Tuning a minibinder against a Pseudomonas DUF2199 protein

The target was a DUF2199 domain-containing protein from Pseudomonas, possibly just one domain of it. Its site combined helix, strand and loop residues, with aromatic side chains lying among polar and charged ones.

Target sequence: MMCSQCGKDHADDLGELAFRRPDALFALSAEERESKVRESNDWCVIAGERFFLRALLPLAVAQLDDSYCIGIWVELQPRDFERVCELWSDEQQAAEPPFAVRLANSIANLPETVGLEGLLQLSGPTSRPSVTLTASSHPLAMEQANGISLHRAHEYSVVFA

The starting minibinder, 63 residues long: MLIIEIKTVKDLEDVVKNADNIDLANADIKVTGLVNKDTDKETRAKIDKLMLKLIVKVRKQKR

In silico complex, binder last:
Amino acid sequence: MMCSQCGKDHADDLGELAFRRPDALFALSAEERESKVRESNDWCVIAGERFFLRALLPLAVAQLDDSYCIGIWVELQPRDFERVCELWSDEQQAAEPPFAVRLANSIANLPETVGLEGLLQLSGPTSRPSVTLTASSHPLAMEQANGISLHRAHEYSVVFA
Amino acid sequence: MLIIEIKTVKDLEDVVKNADNIDLANADIKVTGLVNKDTDKETRAKIDKLMLKLIVKVRKQKR
């Protein structure tokens, strides 16, 4: 499928943008990370006080009848993180109402995304939860609400990493 | 200060099982070597579940 904005075929080259860690870890020294941080592929806890989960932020892509999913970390309130832990292996976790969260990664070439508010919906114990941003004038929230072009998805995969 | 070393899944299971009898809030809990490149998906999921239980139990003791 040819991109109308640049004339290139983007569909076969899409790599989904994904962050390995919440940005909060970058403020820590190596010694602090070793002593204060507990982490796995899908969760991160700093000093027993800040709690993060790896999530998906889907952006609908009209040309694909599908979504471009950004792999992004979110921060939860401590009590909400505890509730997620209680539900961790629960096959019915998707019935739980969504949790208020804040984005925990900055995305290059966008206005600041760290701290953007959203709702985290659990998707079952073998799937990453998804985040829907609270409506705002922030470009990322507008793109999630309205969808993006294939060219824009390509920009995320190549330029915004 | 109590030092708790967790080096195996059995260590982690034992600490979580006995958590109510351990002063976790004032312990230095060192976790090493639970996961490597050869650890299968099912074992990783079990370790995550146990680690999250431990984290929650520590937090509840500090409240």

Nothing here was measured: every structure and every outcome was computed.

The binder presented mainly its second helix. There, D48 hydrogen-bonded to the target, while M51, L52, I55, V56 and R59 lay against a surface running from target W43 to E82. Each round altered the reference, meaning the best design so far.

The first round changed R to M at position 63, in the binder's terminal loop, and predicted binding was reduced. The arginine had formed a salt bridge with target E82, which neutral methionine could not supply. The variant could not be placed reliably, and R63 stayed.

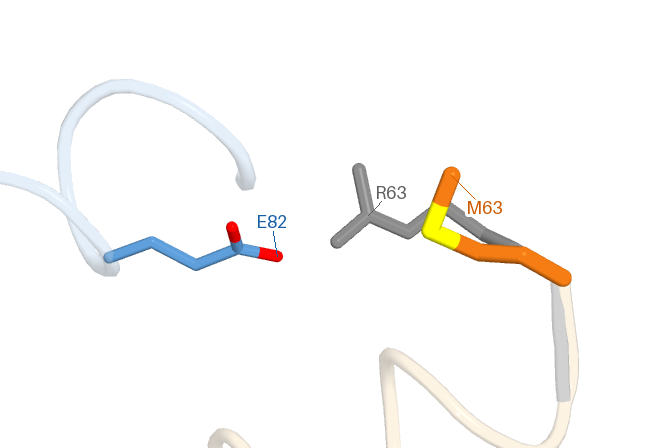
R to M at position 63, overlaid on the earlier pose near target E82, with the old side chain gray, the new one orange and the target blue. Dashes in these pictures mark polar contacts in a single prediction; the description keeps to bonds found in a majority of the models.

Next came L to V at position 52, in the second helix, and the modelled interaction got weaker. Leucine had nestled against target W43, F81, C85 and W88. Valine may have been too short for that hydrophobic cluster, though its placement was uncertain.

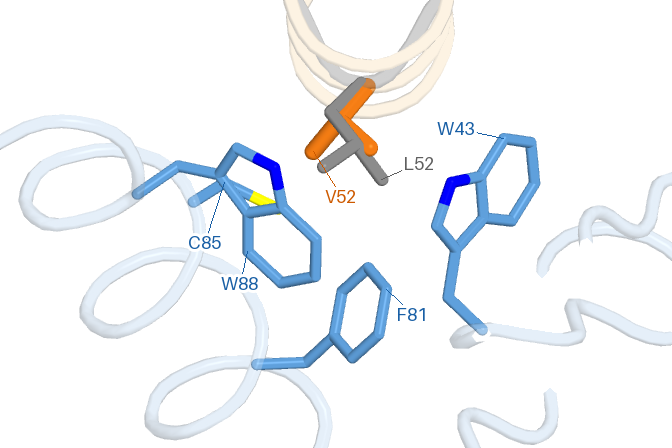
L to V at position 52, overlaid on the earlier pose among target W43, F81, C85 and W88.

Changing D to E at position 48 was predicted to be damaging. Aspartate had hydrogen-bonded to target S40 and W43. Glutamate kept the charge but added a carbon, perhaps spoiling the geometry of those bonds. No dependable pose emerged to confirm this.

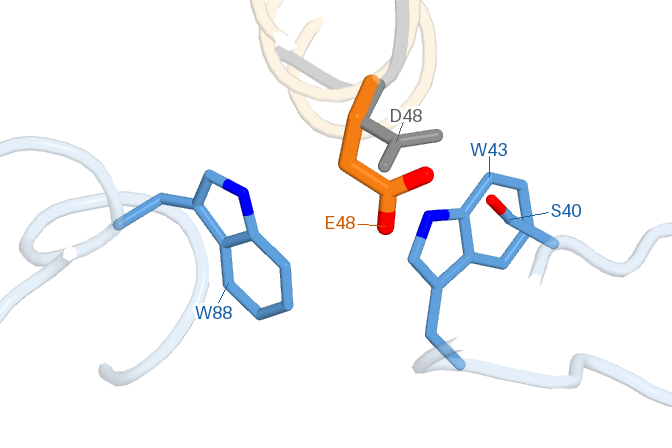
D to E at position 48, overlaid on the earlier pose beside target S40, W43 and W88.

With L to A at position 52, predicted binding was reduced. The complex was uncertain, but a lone methyl group would presumably have given up most of leucine's contact with the target's aromatic rings.

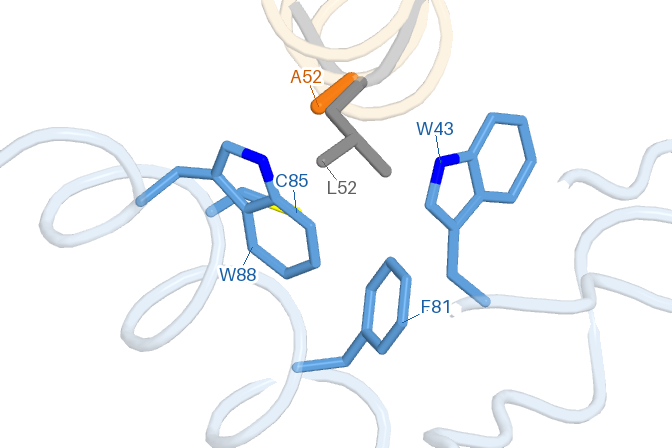
L to A at position 52, superposed on the earlier pose with target W43, F81, C85 and W88.

Round five tried D to N at position 48, and the modelled interaction weakened. Asparagine kept roughly the same size and removed a negative charge near target D42, yet yielded no trustworthy pose. The carboxylate's strength as a hydrogen-bond acceptor may have outweighed that repulsion.

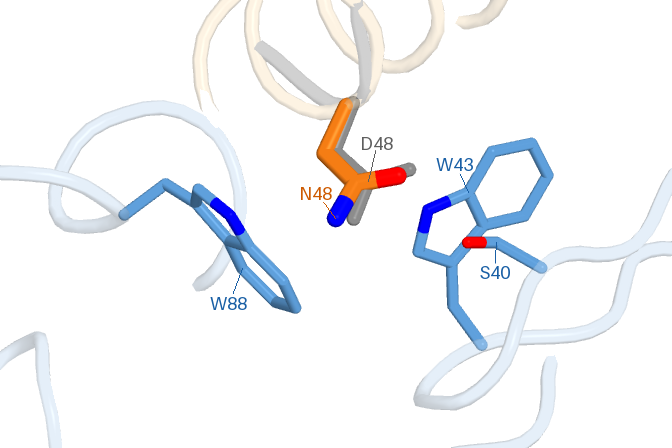
D to N at position 48, superposed on the earlier pose with target S40, W43 and W88.

D to Q at position 48 was also predicted to be damaging. Glutamine altered both length and charge, so it plausibly suited target S40 and W43 less well, although the binder's placement remained unresolved.

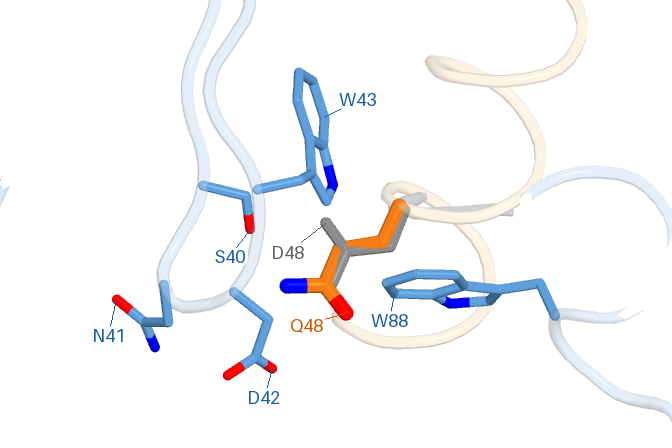
D to Q at position 48, laid onto the earlier pose near target S40, N41, D42, W43 and W88.

After L to S at position 52, the modelled interaction was weaker. Again there was no reliable structure, but small, polar serine seemed a poor substitute for leucine against a nonpolar patch.

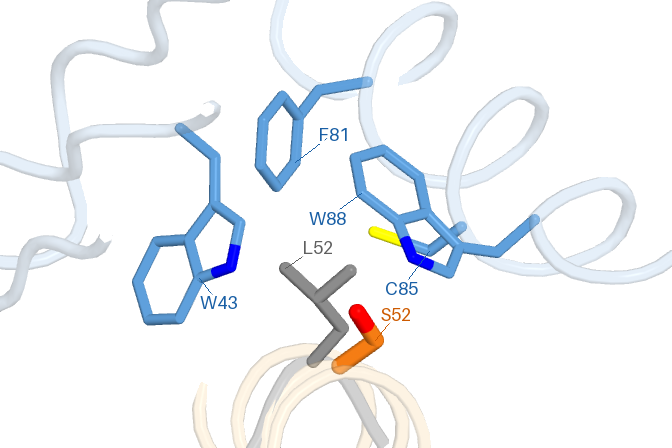
L to S at position 52, laid onto the earlier pose among target W43, F81, C85 and W88.

One helical turn along, V to L at position 56 reduced predicted binding. Valine had rested against target E82 and C85. The larger leucine may have crowded them, though the model was too uncertain to tell. The starting design was still the reference.

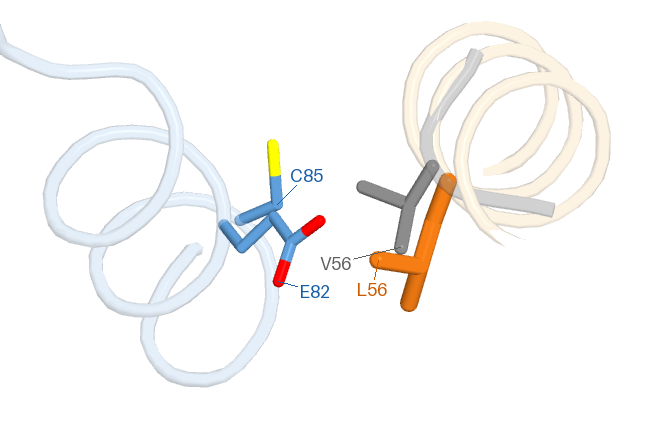
V to L at position 56, with target E82 and C85.

Round nine changed L to M at position 52, and predicted binding improved. Methionine kept the contacts with target W43, C85 and W88 but left F81, which binder I55 picked up in place of target V45. Binder D48 also came against target W88, and binder K49 against target S89. The flexible, unbranched side chain may have let the helix settle differently. M52 was carried forward.

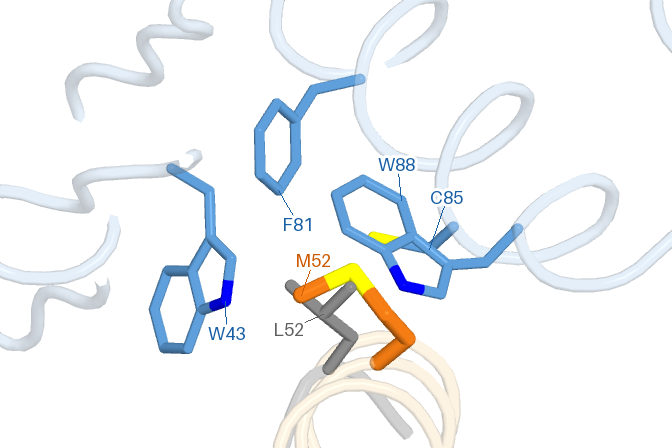
L to M at position 52, with target W43, F81, C85 and W88.

Then came K to A at position 49, in the same helix, and the modelled interaction got much stronger. Lysine had leaned on target S89, whereas alanine only grazed W88 and S89. These contacts did not explain so large a gain. Removing a long, charged side chain from the rim may have helped, as may alanine's preference for helices. A49 joined the reference.

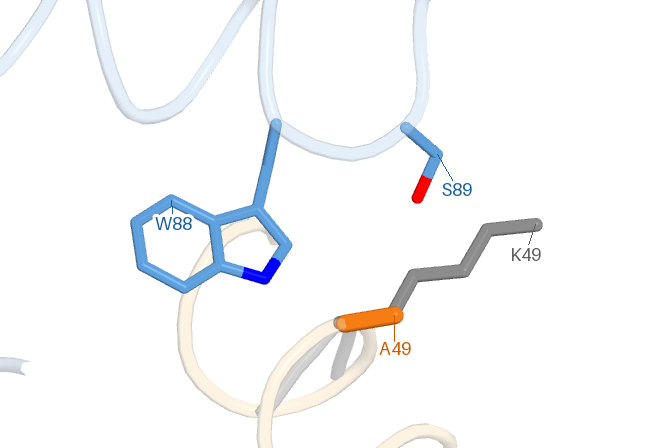
K to A at position 49, with target W88 and S89.

On that background, M to L at position 52 was predicted to be very damaging. Leucine regained target F81, but binder I55 lost target F81 and C85, and binder V56 traded target E86 for E82. The cost seemed to lie in the neighbors' packing, and M52 stayed.

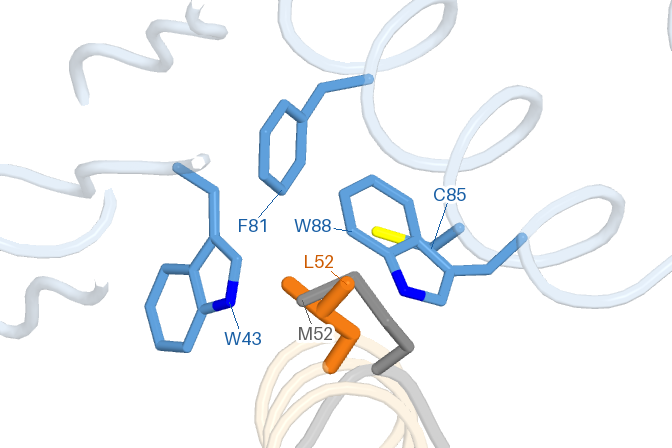
M to L at position 52, surrounded by target W43, F81, C85 and W88.

Changing D to A at position 48 greatly reduced predicted binding. Aspartate had hydrogen-bonded to target S40 and W43 and touched W88, while the alanine variant found no convincing pose. A methyl group could not make those bonds, a likely reason for the loss. D48 was retained.

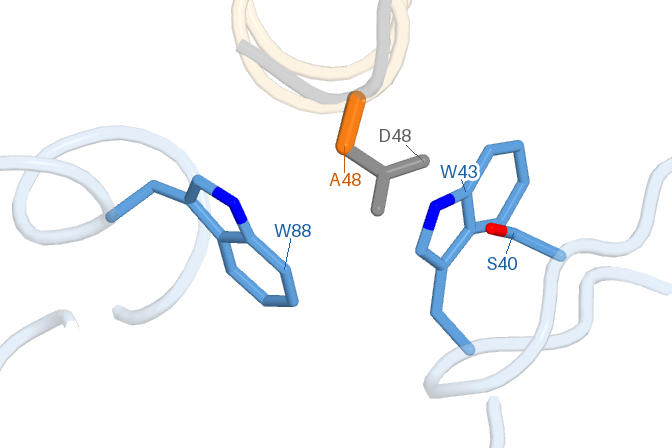
D to A at position 48, overlaid on the earlier pose with target S40, W43 and W88.

Round thirteen changed R to E at position 59, late in the second helix, and the modelled interaction got much weaker. Arginine had lain against target P78 and E82, forming a salt bridge with the latter. Glutamate touched target F51 but put a negative charge beside E82, and binder D48 exchanged its hydrogen bonds to target S40 and W43 for a backbone bond with W43. Repulsion probably contributed, and the change was dropped.

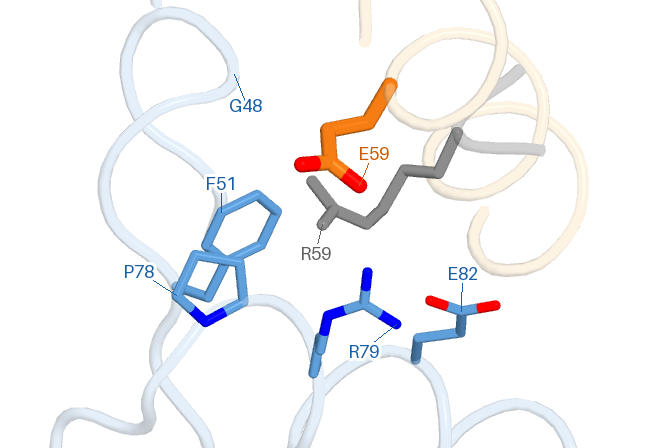
R to E at position 59, with target residues including F51, P78 and E82.

R to M at position 59 was predicted to be advantageous. Methionine gave up the salt bridge but fitted against target F51, P78 and E82, while binder I55 lost touch with target F81. This suggested that nonpolar contact near the phenylalanine and proline rings was worth more here than a positive charge. M59 entered the reference.

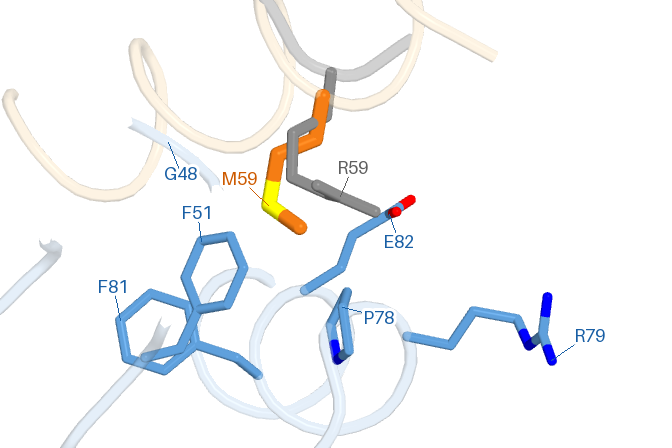
R to M at position 59, with target residues including F51, P78, F81 and E82.

With M59 in place, M to L at position 52 was tried again, and predicted binding was essentially unchanged. Leucine once more added target F81, while binder I55 gained target R38 and binder V56 lost target E86. Only position 59 distinguished this background from that of round eleven, so the preference at 52 apparently depended on a residue two turns away. The reference kept M52.

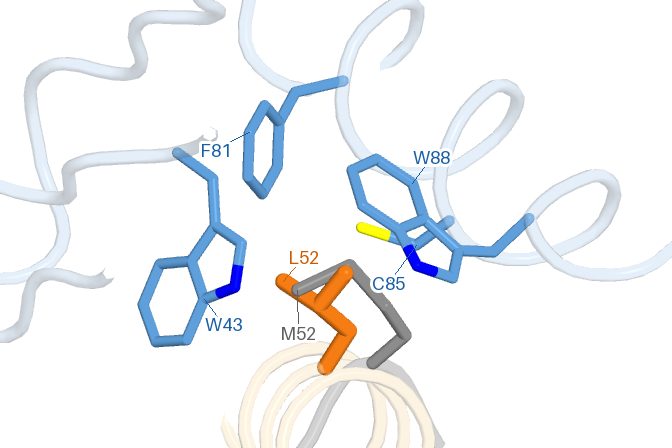
M to L at position 52, beside target W43, F81, C85 and W88.

In the binder's second strand, I to E at position 29 sharply reduced predicted binding. A backbone hydrogen bond with target R38 gave way to a glancing contact, and binder D48 again swapped its two hydrogen bonds for a backbone bond with target W43. Glutamate formed no salt bridge with R38 despite the opposite charge. Isoleucine, which suits strands, may have held this region in position, and it was kept.

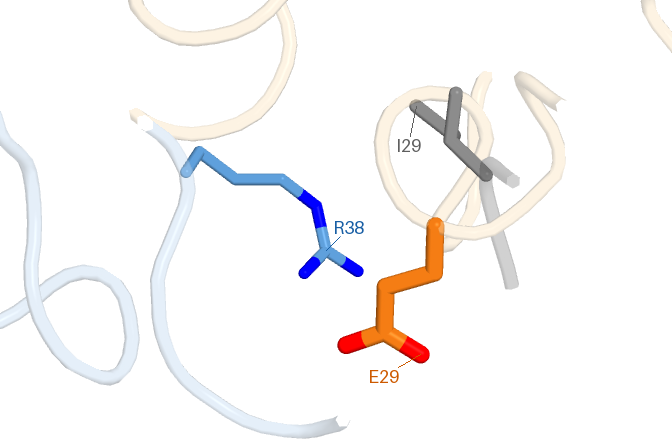
I to E at position 29, with target R38.

The best design overall came from round fourteen and carried K to A at position 49, L to M at position 52 and R to M at position 59. Its predicted binding was greatly improved over the start, and its interface was modelled with confidence.

Final sequence: MLIIEIKTVKDLEDVVKNADNIDLANADIKVTGLVNKDTDKETRAKIDALMMKLIVKVMKQKR

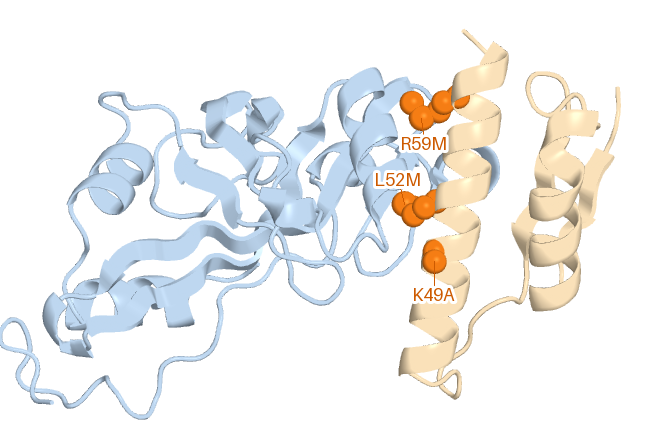
The whole final complex, with the target pale blue, the binder pale orange and the side chains that differ from the start as orange spheres.

Taken together, the predictions favored a helix with a hydrophobic face flanked by polar contacts. At one end, binder D48 bonded to target S40 and W43, and every longer or neutral replacement tried fared worse. At the other, binder K60 and R63 formed salt bridges with target E86 and E82, respectively. Between them, binder M51 and I55 covered target W43, although they, like K60, were never varied.

The models also preferred a large nonpolar side chain at binder position 52, where methionine matched or beat leucine, along with alanine at 49, compact valine at 56, methionine at 59 and isoleucine at 29. They argued against shrinking position 52, enlarging 56 to leucine, removing the charge at 63, and placing glutamate at 29 or 59.